Researcher: How does a binder grip a helical surface where hydrophobic side chains lie among lysines, serines and an aspartate? Covering the greasy parts also takes water away from their polar neighbours. The target is small ribosomal subunit protein bS20 from a Dadabacteria bacterium, and the binder is a nanobody.

Target: MGLRTKSAQKKHRQNLKRRERNRFVTSTLKTKIKRYSEVVENEDIEQSQTLLKELVSLTDKAATKGVIHKKKASRYVSRFSKKLSDLSQSAGS

Starting nanobody: QVQLQESGGGLVQPGGSLRLSCAASGSVDSIDFNGWYRQPPGKQREWVATITKSGTLYYADSVKGRFAISRDNAKNTVYLQMNDLKPEDTAVYYCNAVYESGLSWGQGTQVTVSS

The two are predicted to dock like this:
């Protein structure tokens, strides 16, 4: 009886906190991905490198905390890495 | 500034194995992550694998389960263990390092998988 009511209330608070964290992390990722795409399109190599570093770090943290699945993290890293590689080849011509 | 030197490429039969090495020198403490890429004949360079500073590993779907990226921090060297090699793995393999002030690429090492 007491375990059900107190334990359920604690679980509910923890779930709400987890949802808020997940939304923040996901929103932050989406914003930085959009910015990275813009910076790469503008051929700003220095900013692209800086944003790539931040995005890989955020993606790795999100996967470790279970905010995104590791397969999704792999697809993100693939996409970010390909964009920078393409930019670096084009700039080096 | 970080300098990279690849080694370990060569000619191998289908089903064979090779281990590529990528030795880093210079400002190696600033490296945030390392990656392996490959450029097949007549194609654009494509991503293969990444190892982050924290040690998390990421792989392209085409190599997952066959290739393994690893790092020896004492030697400042990143490895790519390539198993069950196939003719489509034939490419020039490049390593890179992304660090605070830039991005460095190695010169590449040729891997040829042919009977």
């Amino acid at each position: 009886m007491g375990l059900r009511t107190k334990s359920a209330q604690k679980k509910h608070r923890q779930n709400l906190k987890r949802r808020e964290r997940n939304r923040f992390v996901t929103s932050t990722l989406k914003t930085k991905i959009k910015r990275y795409s813009e910076v790469v399109e503008n051929e700003d190599i220095e900013q692209s490198q800086t944003l790539l570093k931040e995005l890989v770090s955020l993606t790795d943290k999100a996967a470790t905390k279970g905010v995104i699945h590791k397969k999704k993290a792999s697809r993100y890293v693939s996409r970010f890495s390909k964009k920078l590689s393409d930019l670096s080849q084009s700039a080096g011509s | 500034q970080v300098q990279l030197q690849e080694s370990g490429g060569g000619l191998v039969q289908p089903g064979g194995s090779l281990r590529l090495s990528c030795a880093a020198s210079g400002s190696v403490d600033s490296i945030d992550f390392n990656g392996w890429y490959r450029q097949p004949p007549g194609k654009q360079r494509e991503w293969v694998a990444t190892i982050t500073k924290s040690g998390t590993l990421y792989y392209a779907d085409s190599v997952k389960g066959r290739f393994a990226i690893s790092r020896d921090n004492a030697k400042n060297t990143v490895y790519l263990q390539m198993n069950d090699l196939k003719p489509e793995d034939t490419a020039v393999y490049y390593c890179n390092a992304v660090y605070e002030s830039g991005l460095s690429w190695g010169q590449g090492t040729q891997v040829t998988v042919s009977s």

Modeller: The structures and binding effects here are computed estimates that only experiments could confirm. Numbering runs sequentially along each chain, without an antibody scheme. Initially, the binder's CDR1 loop meets target Leu52, Lys53 and Val56, CDR2 gathers around target Asp60, and CDR3 reaches target Gln49 and Leu84. The framework lies along the target from Ser78 to Gln89.

Researcher: With that design as the current lead, should I prioritize L103H?

Modeller: No, predicted binding falls. Binder Leu103 in CDR3 rests against target Gln49 and Leu84. Histidine is more polar and may suit that leucine neighbour less well, but the variant has no reliable pose to confirm it.

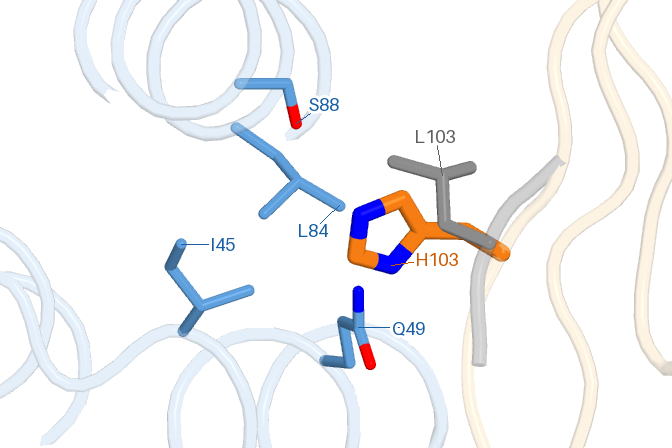
L103H laid onto the earlier pose, with the old side chain gray, the new one orange and target residues, including Gln49 and Leu84, blue. Dashes in these pictures mark polar contacts in a single prediction; the text counts only contacts that most of the models share.

Researcher: Is L103R worse at binding than the current lead?

Modeller: Yes, it is predicted to be far worse. Its placement is uncertain, though a charged arginine is plausibly a poor substitute for leucine against target Leu84. The binder keeps Leu103.

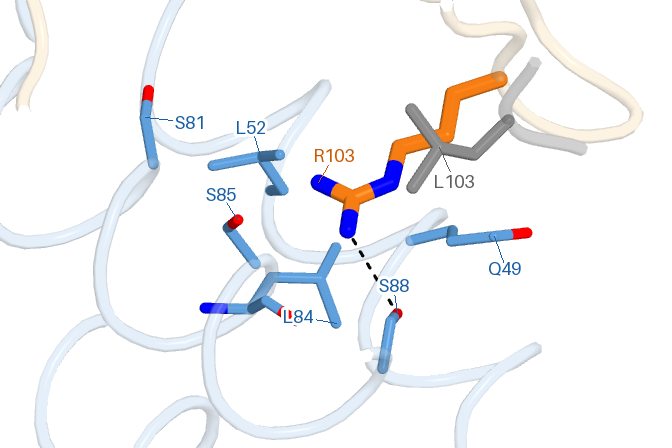
L103R near target Gln49, Leu52 and Leu84.

Researcher: I need a binder at least as good as the current lead. Does T56K clear that bar?

Modeller: No, it is expected to fall short. Binder Thr56 in CDR2 touches target Asp60 and hydrogen-bonds to it. Lysine offers an opposite charge, yet no dependable pose emerges. Perhaps it is too long to replace a close hydroxyl contact.

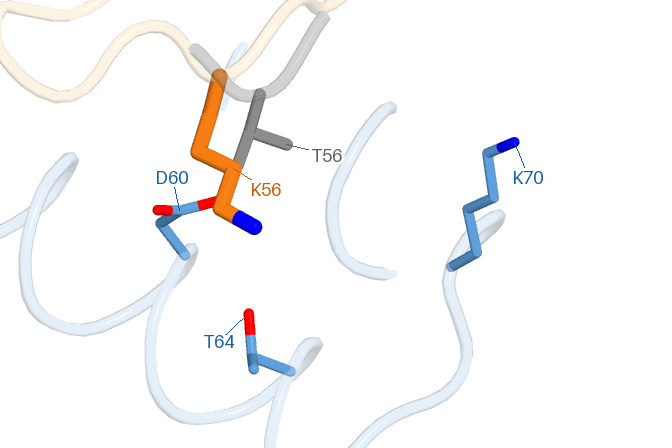
T56K near target Asp60, Thr64 and Lys70.

Researcher: Should I prioritize T52V/T56S/L57T/L103I?

Modeller: Yes, predicted binding rises greatly, and this becomes the current lead. Binder Val52 settles against target Asp60, which the threonine only grazes, while Ser56 keeps the hydrogen bond to it. Binder Thr57 adds a backbone hydrogen bond to target Lys70, and Ile103 retains the leucine's partners.

Elsewhere, binder Arg45 gains a hydrogen bond to target Ser85, and binder Tyr58 gains packing against target Asp60 and Lys70. A better-seated CDR2 could explain the gain, but no single replacement can take the credit.

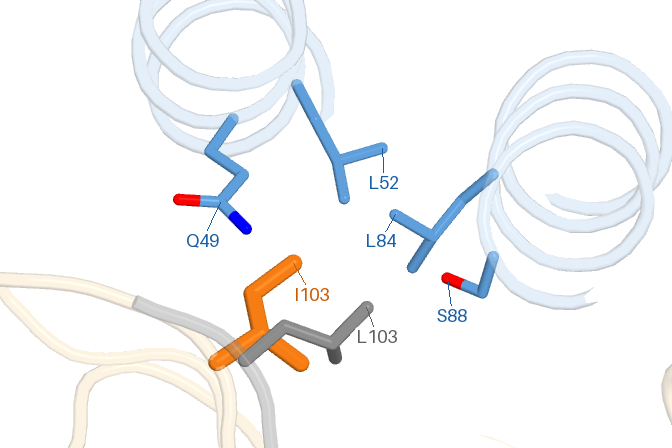
L103I near target Gln49, Leu52 and Leu84.

Researcher: Does V98M bind less well than the current lead?

Modeller: Yes, it is modelled as worse, so the binder keeps Val98. That CDR3 valine only brushes target Leu52, whereas methionine lies against Gln49, Leu52 and Lys53. However, binder Arg45 loses its bond to target Ser85, so the added packing may come at a cost elsewhere.

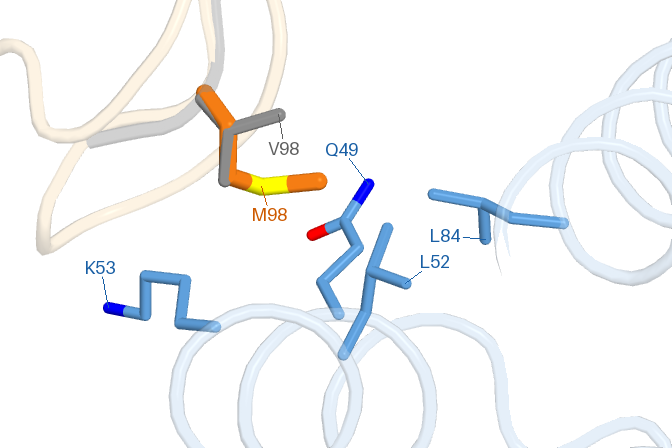
V98M near target Gln49, Leu52 and Lys53.

Researcher: Does F33S at least match the current lead?

Modeller: No, it falls far short in the predictions. Binder Phe33 in CDR1 covers target Leu52 and Val56, while serine makes no lasting contact, probably leaving that hydrophobic patch uncovered. The bond from binder Arg45 to target Ser85 also disappears.

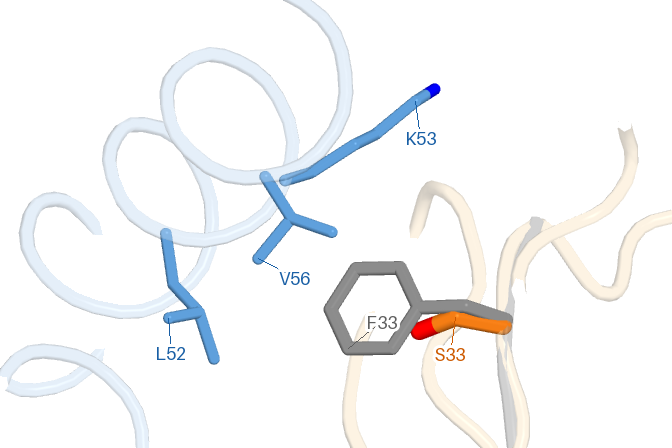
F33S near target Leu52, Lys53 and Val56.

Researcher: Should Y58V be high among the binders I make?

Modeller: No, computed binding drops sharply. Binder Tyr58 in CDR2 hydrogen-bonds to target Asp60 and spreads across Asp60, Lys70, Ala73, Ser74 and Val77. The valine variant cannot be placed reliably. Losing both the broad ring and its hydroxyl is the likely cause.

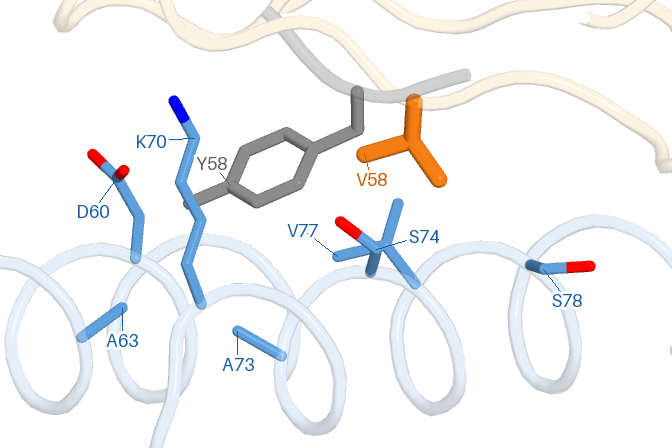
Y58V near target Asp60, Lys70, Ser74 and Val77.

Researcher: Is S56Q worse than the current lead?

Modeller: Yes, its predicted binding is far weaker. Binder Ser56 hydrogen-bonds to target Asp60, whereas glutamine only skims Asp60, Thr64 and Lys70. Binder Arg45 again loses its bond to target Ser85. Glutamine can donate hydrogen bonds too, so the trouble is probably length and geometry.

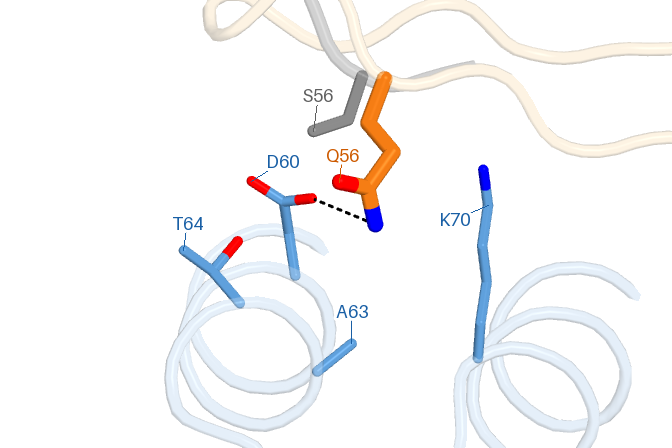
S56Q near target Asp60, Thr64 and Lys70.

Researcher: Does V52T/T57L/Y99A/E100G clear the bar set by the current lead?

Modeller: No, it is predicted to miss by a wide margin. Binder Thr52 gains a hydrogen bond to target Asp60, but Leu57 lacks the backbone bond to target Lys70. In CDR3, removing Glu100 removes a salt bridge to target Lys53. Binder Gly100 and Ala99, the latter replacing a tyrosine with no steady contact, merely graze that lysine, while Phe33 now leans on it. The losses seem to outweigh the gains, though their shares cannot be separated.

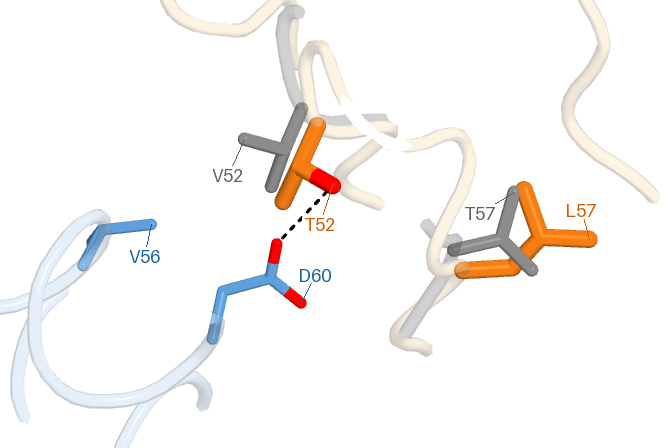
V52T/T57L with target Val56 and Asp60.

Researcher: Should I prioritize T57W?

Modeller: No, expected binding falls. Both threonine and tryptophan at binder position 57 make the backbone hydrogen bond to target Lys70, so the contacts don't explain this decline.

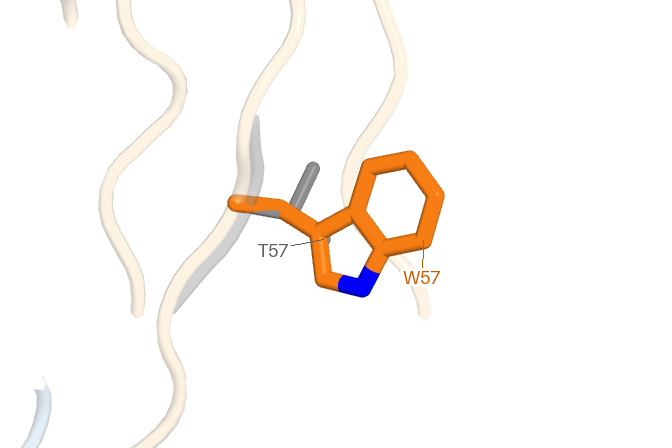
T57W, with no target residue close enough to be drawn.

Researcher: Is S56V a weaker binder than the current lead?

Modeller: Yes, far weaker by prediction, and without a trustworthy pose. Valine is compact but lacks the hydroxyl that binder Ser56 offers target Asp60. Together with the lysine and glutamine rounds, this suggests the position needs both a short side chain and a hydrogen-bond donor.

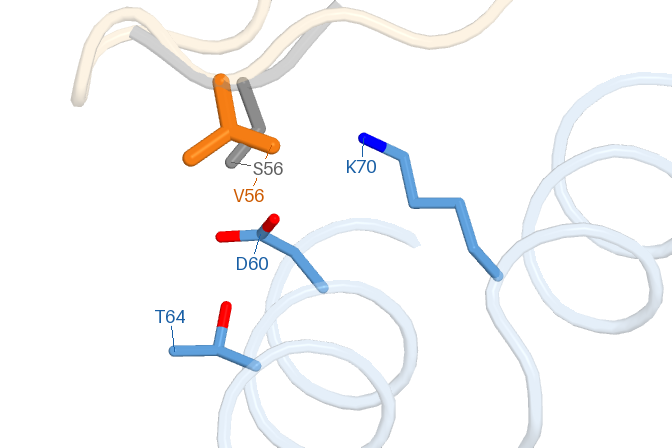
S56V near target Asp60, Thr64 and Lys70.

Researcher: Is F33W/T50Q/Y58S/I103Q at least as good as the current lead?

Modeller: No, modelled binding falls far short, and the pose shifts. Binder Trp33 meets target Lys53 and Val56, leaving Leu52. Binder Gln50 turns faint contacts into packing against target Val77 and a hydrogen bond to Ser81. Binder Ser58 bonds to the backbone of target Ser74 and touches Val77 and Ser78, but gives up Asp60, while binder Gln103 loses its hold on target Gln49 and Leu84.

In the framework, Gln44 picks up target Gln89 and Gly92, and Tyr37 leaves target Ser81. Binder Asp32 also parts from target Lys53. The new contacts apparently cannot repay those lost.

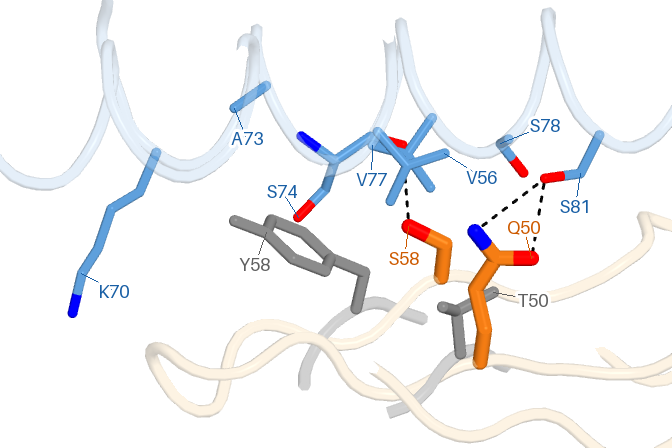
Y58S/T50Q near target Ser74, Val77, Ser78 and Ser81.

Researcher: Does D32H deserve priority?

Modeller: Yes, predicted binding rises, and it joins the current lead. Binder His32 in CDR1 still rests against target Lys53, although the aspartate's salt bridge is gone. That lysine gains packing from binder Val98 and a backbone hydrogen bond with binder Glu100, while binder Thr50 settles against target Val77. The benefit may come from these surrounding adjustments.

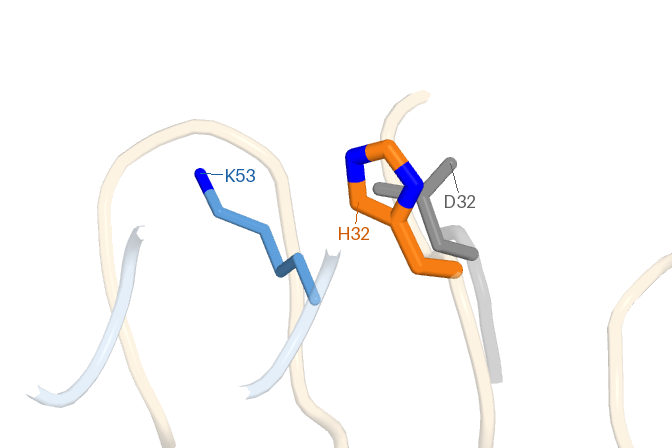
D32H beside target Lys53.

Researcher: Is I103L worse than the current lead?

Modeller: No, they are predicted to be comparable, and binder Ile103 stays. Both side chains lie against target Gln49 and Leu84, suggesting that either aliphatic shape serves.

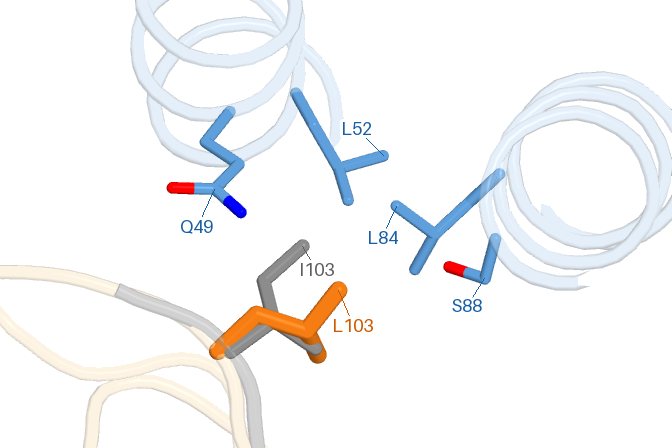
I103L near target Gln49, Leu52 and Leu84.

Researcher: Does V98M clear the bar when made on the current lead?

Modeller: Yes, it surpasses it in predicted binding and is carried forward. Binder Val98 contacts target Leu52 and Lys53, whereas Met98 contacts Gln49 and Lys53. Binder Arg45 adds a hydrogen bond to target Ser88, binder Val52 reaches target Val56, and binder Ile103 gains a backbone hydrogen bond to target Gln49. The only sequence difference from the earlier V98M round is binder His32, so the value of methionine appears to depend on that residue.

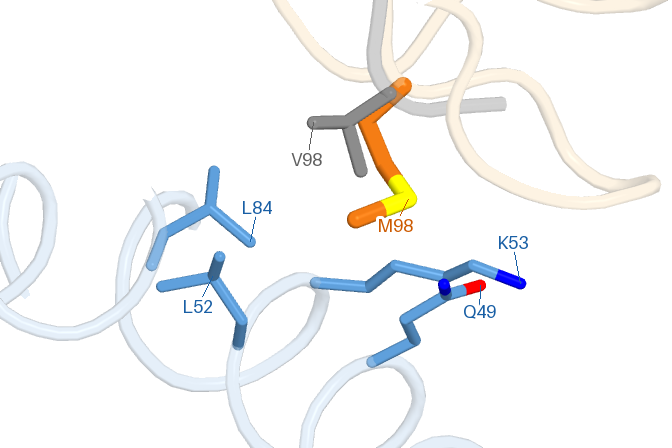
V98M with target Gln49, Leu52, Lys53 and Leu84.

Researcher: Should I prioritize F33W?

Modeller: No, computed binding falls. Tryptophan keeps the phenylalanine's contacts with target Leu52 and Val56 and adds Leu84. Binder Tyr59 gains a backbone hydrogen bond to target Ser74, but binder Ile103 loses its own to target Gln49. The larger ring may disturb the fit of CDR3.

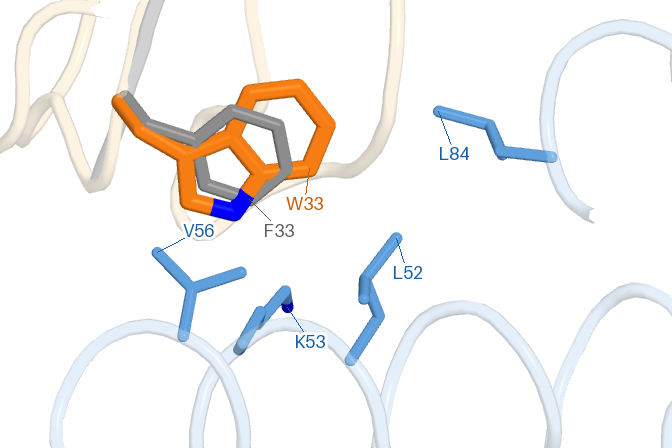
F33W near target Leu52, Val56 and Leu84.

Researcher: Is T57E worse at binding than the current lead?

Modeller: No, the predictions are comparable, so binder Thr57 stays. The backbone bond to target Lys70 persists, and the added negative charge finds no salt-bridge partner on the target.

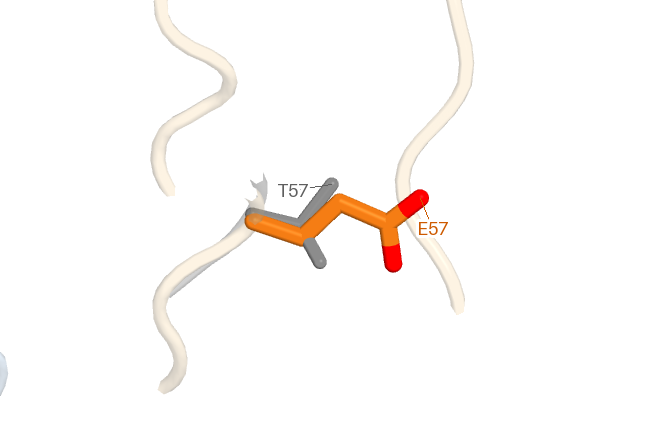
T57E, with no target residue near enough to be shown.

Researcher: Does Y58R measure up to the current lead?

Modeller: No, it is expected to fall far short. There is no reliable pose, but a flexible, charged arginine presumably cannot reproduce the way binder Tyr58 covers target Ala73, Ser74 and Val77 while bonding to Asp60.

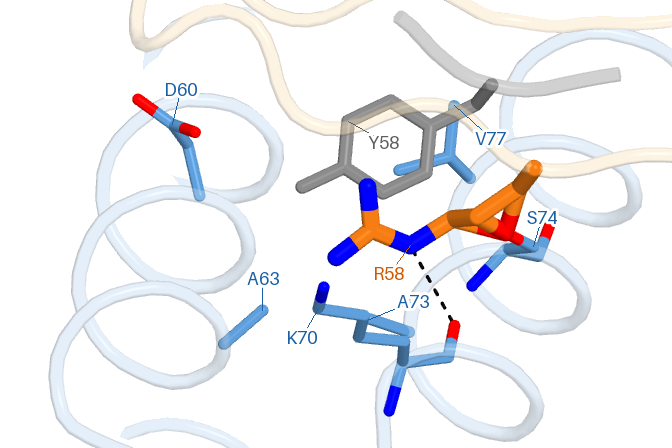
Y58R near target Asp60, Lys70, Ala73 and Val77.

Researcher: Should I prioritize V52D/S56H/Y58I/Y99Q?

Modeller: No, predicted binding falls steeply. In the current lead, Val52, Ser56 and Tyr58 all engage target Asp60, while Tyr99 only brushes target Lys53. The variant's placement is uncertain. Removing two hydroxyl partners of Asp60 and putting a like charge nearby could be responsible, but this round isolates no single replacement.

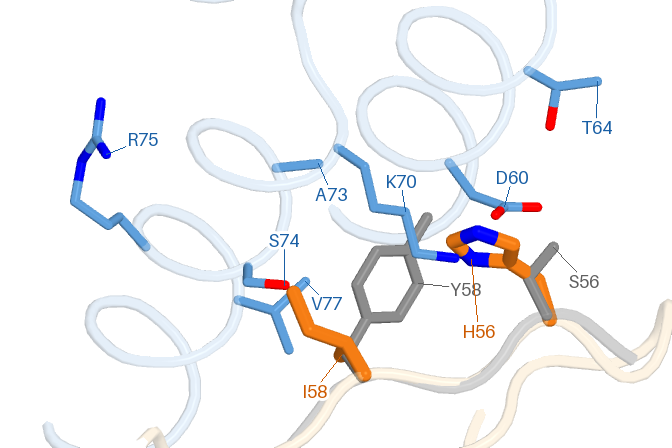
Y58I/S56H laid onto the earlier pose, near target Asp60, Thr64, Lys70 and Val77.

Researcher: Which design comes out best overall?

Modeller: The one carrying D32H/T52V/T56S/L57T/V98M/L103I. It is predicted to bind far better than the starting nanobody, and its interface is modelled with confidence.

Final nanobody: QVQLQESGGGLVQPGGSLRLSCAASGSVDSIHFNGWYRQPPGKQREWVATIVKSGSTYYADSVKGRFAISRDNAKNTVYLQMNDLKPEDTAVYYCNAMYESGISWGQGTQVTVSS

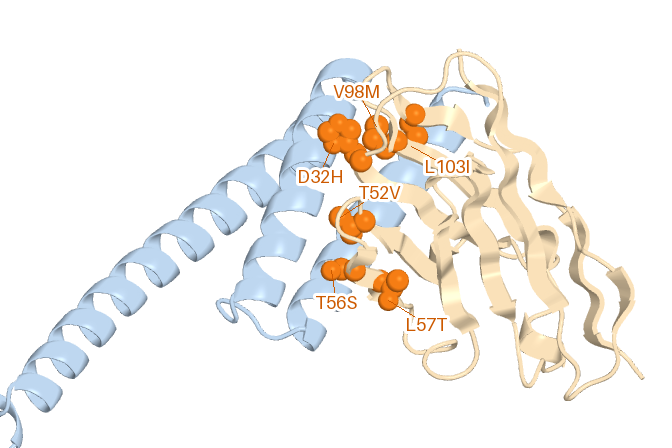
The whole final complex, with the target pale blue, the binder pale orange and side chains that differ from the start as orange spheres.

Researcher: What does this target want from a binder?

Modeller: The predictions favor hydroxyl groups around target Asp60, supplied by binder Ser54, Ser56 and Tyr58, with the tyrosine ring also covering the target from Lys70 to Val77. They favor binder Phe33 over target Leu52 and Val56, and isoleucine or leucine at binder position 103 against target Gln49 and Leu84. Near target Lys53, they prefer binder His32, with Met98 helping only in its company.

Binder position 57 reaches target Lys70 through a backbone bond and accepts threonine or glutamate better than tryptophan. Framework Tyr37, Arg45, Trp47 and Trp105 line the target from Val77 to Gln89, although no round tests replacements there.

On the binder, the predictions argue against long or purely hydrophobic side chains at 56, histidine or arginine at 103, serine or tryptophan at 33, and giving up Tyr58. An added contact or complementary charge seems to count for little if it disturbs the fit around it.